Designing a minibinder against an archaeal RNA 2',3'-cyclic phosphodiesterase

Our target is an archaeal RNA 2',3'-cyclic phosphodiesterase, with this sequence: MESKRLFVSVNVPEGIRERIFSASAKVLGIEGFKLAEKESLHFTLKFLGSTPAERVPEICKSLAAISDFKGFKVSLSGFGAFGRKILWLGVSEGNERMQGLNSAVNKALHLEPESFIPHLTLARNKNASNAEFGKALSVLKKLEISESFLVEGFELMESMLSEKGALHSKIASFRLSKS

Our minibinder starts out like this: MVRRALLVFENGRLVRAVARRPARASRRQRREFDRIVRRAAAYDKDEVLDMLGQVLADIPYDEEGGDFDVELEV

The two are predicted to dock like this:
């Protein structure tokens, strides 16, 4: 039986991805980090992991049932870190709504709630020292980001491992209700 | 007690992980952390690190116990 590695995500508009990537790349251009590719900038709502391919139709049907969740504005704000492993950009306006959407996904798929911090991964630490990591975060925090957008839907995505890294493809899109 | 992180890959998939929990983690965070590690084979390494980071997000990374270790065993 075939399995697919799945995750549920909210896309970020291309223009915003370009501006965020350019700004962060300018300040994080030191060795020791792997920058997230511009095309990979997204919010993960839920990692589903390796999933039997025959379950995809039922997952899509369950996610489609979230149709009464209203669209909402997200403002990108707040640089942070997970351990000394990941540098990210967070959410100010819309954070509670992202929490609610994560909860709706958990309910729809009968999954247990897990810790959820809305974040846009910018870079992963490969071999930066503790001092270099701290400096990188400090420099990121000096950036002034003024980006917002309307979240009108979410996607079921597949992640495939290749010799060159993970590749993402969209399986399905789901629209939220109009505000 | 501290458990070492052990990440074993077969055919590009993570098949085993044992992670060191930070000392400051609450009982709930410890249970969630351990659950993620136990099921880590279903995810790639970057996904596991992201999930573990979210569990520990309220512990500042630069305070004692705020970072976490995941070591690879070859």
């Amino acid at each position: 039986m075939e399995s697919k590695r799945l995750f549920v995500s909210v896309n970020v508009p291309e223009g915003i991805r370009e501006r965020i990537f350019s700004a962060s790349a300018k300040v994080l251009g030191i060795e020791g980090f792997k920058l997230a590719e511009k095309e990979s900038l997204h919010f993960t709502l839920k990692f589903l992991g390796s999933t039997p391919a025959e379950r995809v139709p039922e997952i899509c049907k369950s996610l489609a049932a979230i149709s009464d969740f209203k669209g909402f504005k997200v403002s990108l704000s707040g640089f942070g870190a997970f351990g000394r492993k990941i540098l990210w950009l967070g959410v100010s306006e819309g954070n509670e709504r992202m929490q609610g959407l994560n909860s709706a996904v958990n309910k729809a798929l009968h999954l247990e709630p897990e810790s959820f911090i809305p974040h846009l991964t910018l870079a992963r630490n490969k071999n930066a020292s503790n001092a270099e990591f701290g400096k990188a975060l400090s420099v990121l925090k000096k950036l002034e980001i003024s980006e917002s957008f309307l979240v009108e839907g979410f996607e079921l995505m597949e992640s495939m491992l290749s010799e060159k890294g993970a590749l993402h493809s969209k399986i399905a899109s789901f629209r939220l209700s109009k505000s | 007690m501290v458990r070492r992180a052990l990440l074993v890959f077969e055919n590009g998939r993570l098949v085993r992980a044992v992670a060191r929990r930070p000392a400051r983690a609450s009982r709930r965070q410890r249970r969630e952390f351990d659950r993620i590690v136990r099921r880590a084979a279903a995810y790639d390494k970057d996904e596991v690190l992201d999930m573990l980071g979210q569990v520990l997000a309220d512990i500042p990374y630069d305070e004692e116990g705020g970072d976490f270790d995941v070591e690879l065993e070859v």

Everything we say about binding, structures and outcomes alike, comes from computed predictions rather than measurements.

We begin with the binder swaps L49D and Y61A, which make predicted binding stronger. On helix 2, L49 only grazes the target's I86, whereas D49 rests against its positively charged K85. In a loop, trimming Y61 to alanine gives up the target's A81, F133 and L137, but keeps G83 and R84 and adds a backbone hydrogen bond to R84. Either swap could be responsible, and both enter our baseline, the best design so far.

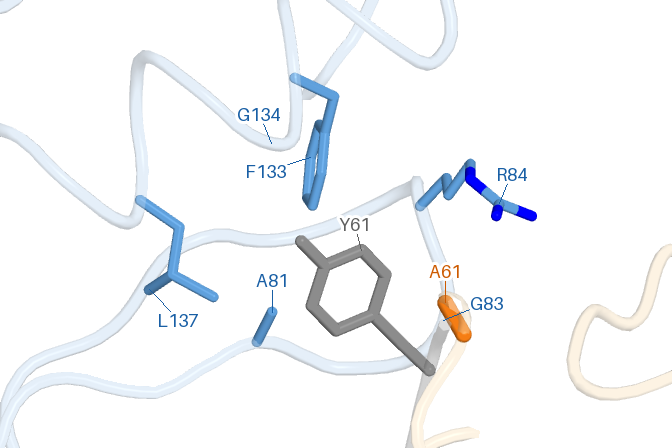
Here is Y61A, old side chain gray and new one orange, with target residues including G83, R84 and F133 in blue. Throughout, dashed lines are the polar contacts of just the one model drawn; the description keeps to bonds found in a majority of the models.

In round two, the variant with Y43F and D50E is expected to bind about as well as the baseline. Loop residue 43 lies against the target's F47, L48 and G49 with or without its hydroxyl. On helix 2, the longer E50 keeps the hydrogen bond to the target's H119, adding another to T121 and a salt bridge to R124. The extra contacts bring no net gain, so the baseline stands.

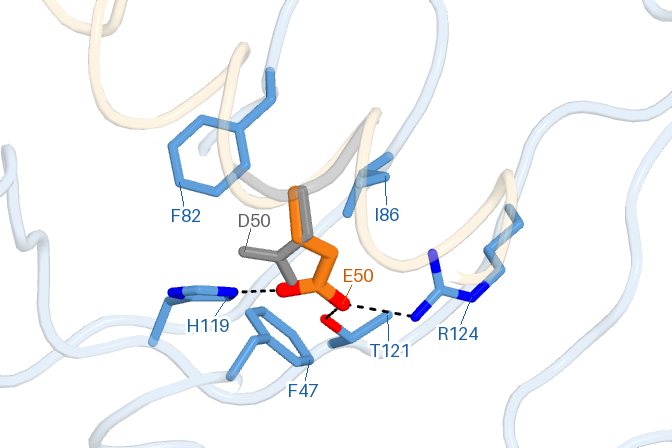
We see D50E among the target's F47, H119, T121 and R124.

Round three enters A42I, Y43F and D49E: a predicted regression from the baseline. On helix 1, I42 retains the backbone hydrogen bond with the target's S50 and now leans on G49 and S50, while the binder's F43 keeps the tyrosine's partners. E49 leaves the target's K85 for a salt bridge with R124. Meanwhile, the binder's D50 and Q54 lose packing against the target's I86 and I117, respectively, which may outweigh the gains.

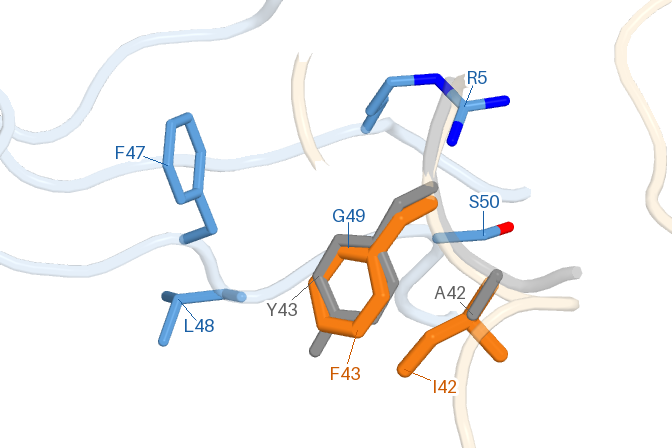
Y43F and A42I appear beside the target's F47, L48, G49 and S50.

Round four takes just Y43F and D49E, and the pair makes modelled binding weaker. The ring holds its contacts, and E49 again trades the target's K85 for R124. The binder's D50 comes away from target I86, and its D67 and F68 from target G83. So the setback does not need A42I, and we keep neither swap.

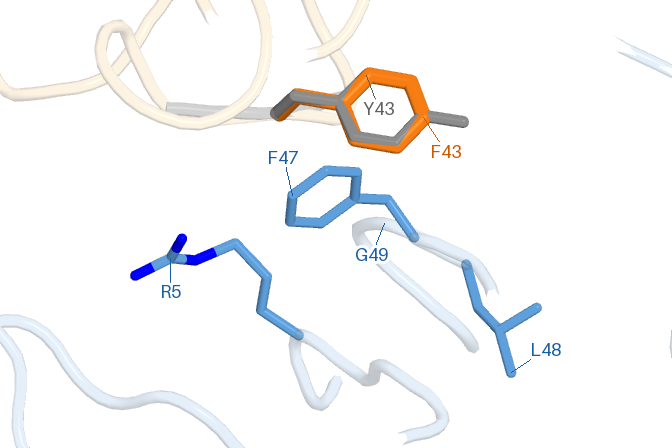
Y43F is shown with the target's R5, F47, L48 and G49.

Next, the variant with E32F and Y43M is predicted to bind far less avidly than the baseline. E32, on helix 1, hydrogen-bonds to both the backbone and side chain of the target's S115. Phenylalanine cannot do that and finds no lasting partner. M43 keeps only the target's F47, and the neighbouring backbone bond from binder A42 to target S50 disappears. Loosening two attachment points at once plausibly explains the large drop.

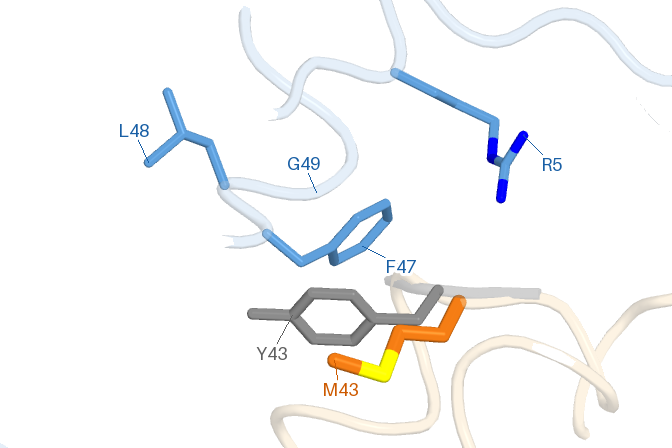
This view places Y43M near the target's R5, F47, L48 and G49.

For E32D, K45E and D46E, the computed verdict is a step back from the baseline. On helix 2, E45 removes a positive charge near the target's K85, and E46 bridges to its K34 and K126 as well as R124. But the shorter D32 loses the hydrogen bonds to target S115, and binder Q54 and A57 slip off target I117. Reach at position 32 may matter more than added salt bridges, though this round does not isolate it.

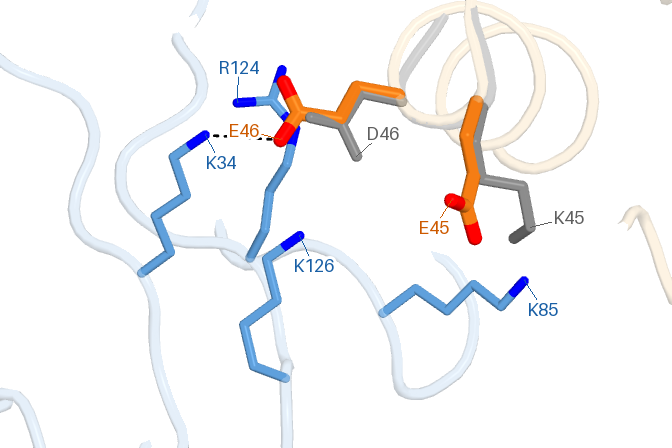
D46E and K45E are drawn with the target's K34, K85, R124 and K126.

In round seven, E47K and G53N, both on helix 2, make predicted binding far weaker. In the baseline, E47 touches the target's F47 and forms a salt bridge with its R5, while G53 just brushes target F82. The variant cannot be placed reliably, so we have no new contacts to read. Lysine may repel the arginine, and asparagine may crowd the space that glycine leaves open.

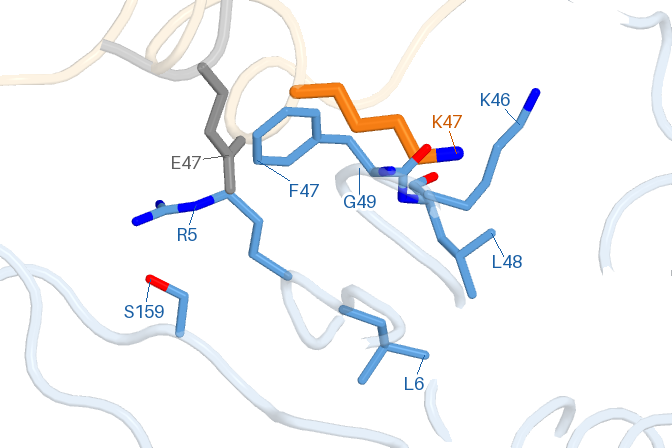
E47K is laid onto the earlier design's pose, near the target's R5, F47 and S159.

The variant with F9W, N11R and D49E is predicted to bind more avidly than the baseline. F9 on strand 1 and N11 in a loop have no stable partners, but the larger W9 reaches the target's R5 and L161, and R11 meets its E163. E49 now touches target K85 while bridging to R124, although binder E47 loses its salt bridge to target R5. Since D49E also appears in two setbacks, the new contacts at 9 and 11 seem the likelier benefit. All three swaps join the baseline.

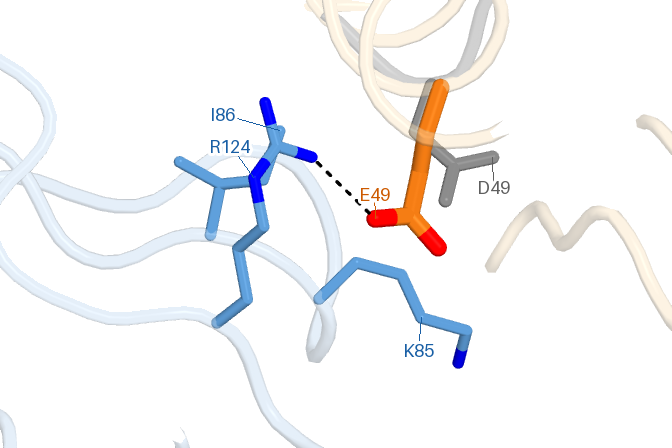
Here D49E sits by the target's K85, I86 and R124.

Round nine brings R28E, D67E and D69E: a large predicted regression. On helix 1, R28's hydrogen bond to the target's S115 is lost. Loop residue D67 engages the target's G83, R84 and K85, whereas E67 retains only a salt bridge to R84. On strand 3, E69 lets go of target K85, and W9 loses its contacts too. Keeping the charge at 67 and 69 apparently does not preserve the fit.

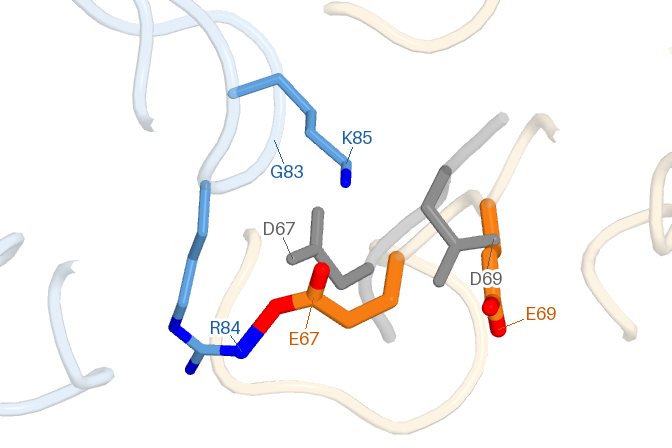
D67E and D69E are seen alongside the target's G83, R84 and K85.

Then W9R, A42D and Y43M leave expected binding about the same. R9 keeps the target's L161 but not R5, D42 makes a backbone hydrogen bond to that R5, and M43 again touches only target F47. The binder's E47 regains its salt bridge, perhaps offsetting the losses. Methionine is tolerated in this company, which casts suspicion on E32F in round five. The baseline stays.

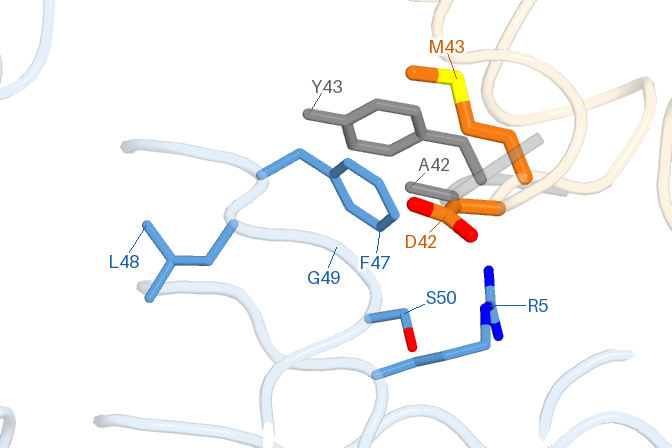
We look at A42D and Y43M beside the target's R5, F47 and S50.

The variant with E47L and G53L is expected to bind much less avidly than the baseline. L47 exchanges the target's R5 for F7 while keeping F47, and L53 presses against the target's F82, K85 and I86, where glycine hardly makes contact. The binder shifts, W9 loses both partners, and E32 stops packing against target S115. The new hydrophobic contacts may come at the cost of the overall seating.

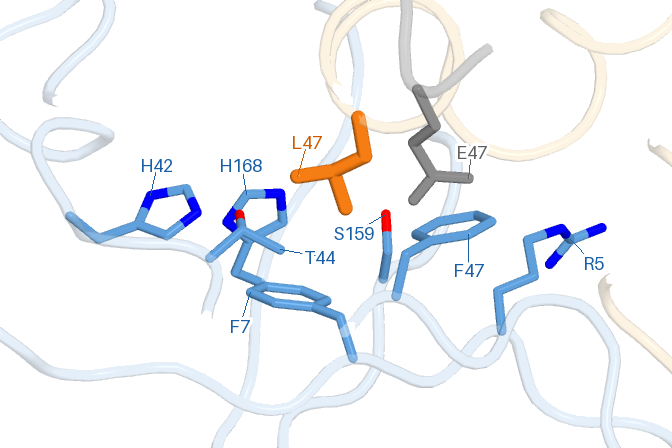
E47L appears among the target's R5, F7, F47 and S159.

For Y43L, D46F and E47D, the prediction is a steep fall from the baseline. The swaps remove the ring lying along the target's F47 to G49, eliminate D46's salt bridge to target R124, and shorten the acid beside target R5. No trustworthy arrangement emerges for this variant, so the contacts cannot tell us which change matters most.

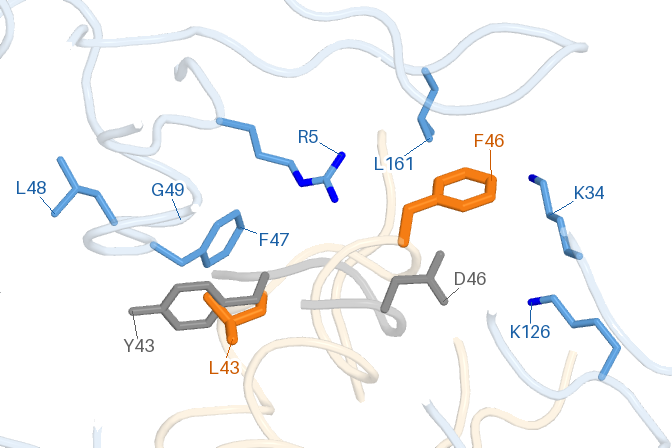
Y43L and D46F are shown with target residues including K34, F47, G49 and K126.

In round thirteen, R28H and E49L make no real difference to computed binding. H28 drops the hydrogen bond to the target's S115, and L49 still touches target K85 but cannot bridge to R124. The binder's D44 and E47 gain salt bridges to target R5, possibly compensating. Neither R28 nor an acid at 49 looks essential, and the baseline is unchanged.

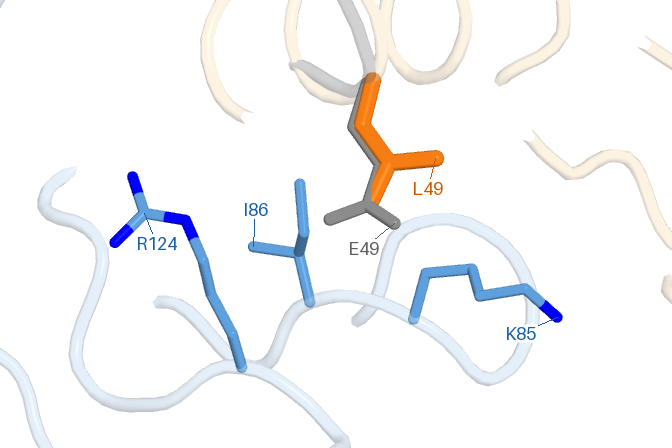
This is E49L next to the target's K85, I86 and R124.

The variant with E47I and D50Y is predicted to bind far less avidly than the baseline. Both original acids lie against the target's F47, and D50 hydrogen-bonds to its H119. After the swaps the binder moves, leaving I47 skimming target I117, Y50 skimming target F82, and W9 without its former partners. These hydrophobic replacements seem unable to hold helix 2 in place.

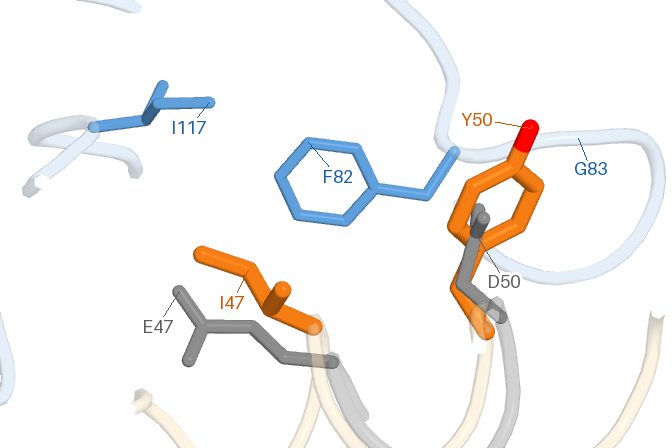
D50Y and E47I appear near the target's F82, G83 and I117, with the old binder laid onto the new pose.

Round fifteen enters R13I, E49R and Q54Y: a large regression in predicted binding. Position 13, on strand 2, has no persistent contact either way. R49 forfeits the salt bridge to the target's R124 and puts positive charge near its K85. Y54 adds contact with target F116 but loses glutamine's hydrogen bond to the I117 backbone, while the binder's W9 and R28 lose their partners. Repulsion and bulk may both contribute.

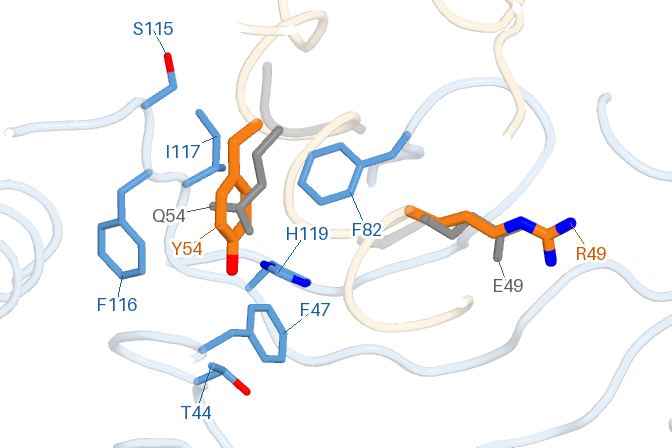
Q54Y and E49R are drawn with the target's F82, S115, F116, I117 and H119.

The best design is therefore the baseline from round eight, carrying F9W, N11R, L49E and Y61A relative to the start. It is predicted to bind far better than the starting design, with a confidently modelled interface.

Here is its sequence: MVRRALLVWERGRLVRAVARRPARASRRQRREFDRIVRRAAAYDKDEVEDMLGQVLADIPADEEGGDFDVELEV

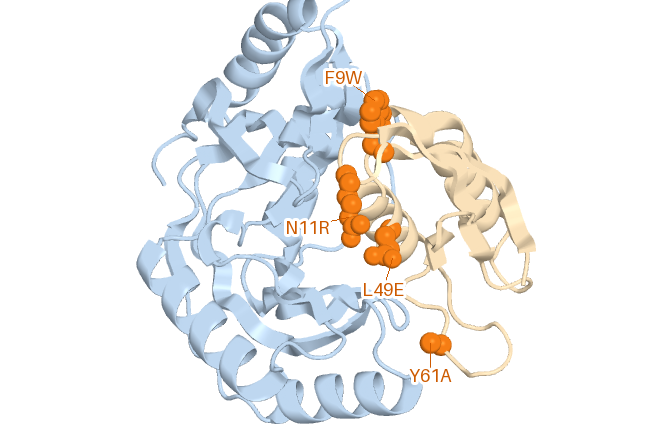
The whole final complex shows the target in pale blue and the binder in pale orange, with side chains that differ from the start as orange spheres.

So what does this target want? Our swaps all come in groups, so single-position lessons are inferences. The predictions favor an acidic helix 2, with D46 at the target's R124, E47 against its R5 and F47, and D50 at its H119. The same helix supplies a hydrophobic M51 on target F47, a tiny G53, and Q54 bonding to the backbone of target I117. Around that core, they favor a glutamate at 32 long enough to reach target S115, and short acids at 67 and 69 by target R84 and K85. A small residue at 61 and long side chains at 9 and 11, reaching the target's L161 and E163, accompany the gains. Positions 28, 43 and 49 are more forgiving, depending on the other swaps.

The predictions argue against shortening or removing the acid at 32, replacing E47, lengthening 67 and 69, putting bulky side chains at 50, 53 or 54, and aiming positive charge from helix 2 at the target's R5, K85 or R124. They favor extending the edge of the interface while leaving its central helix seated.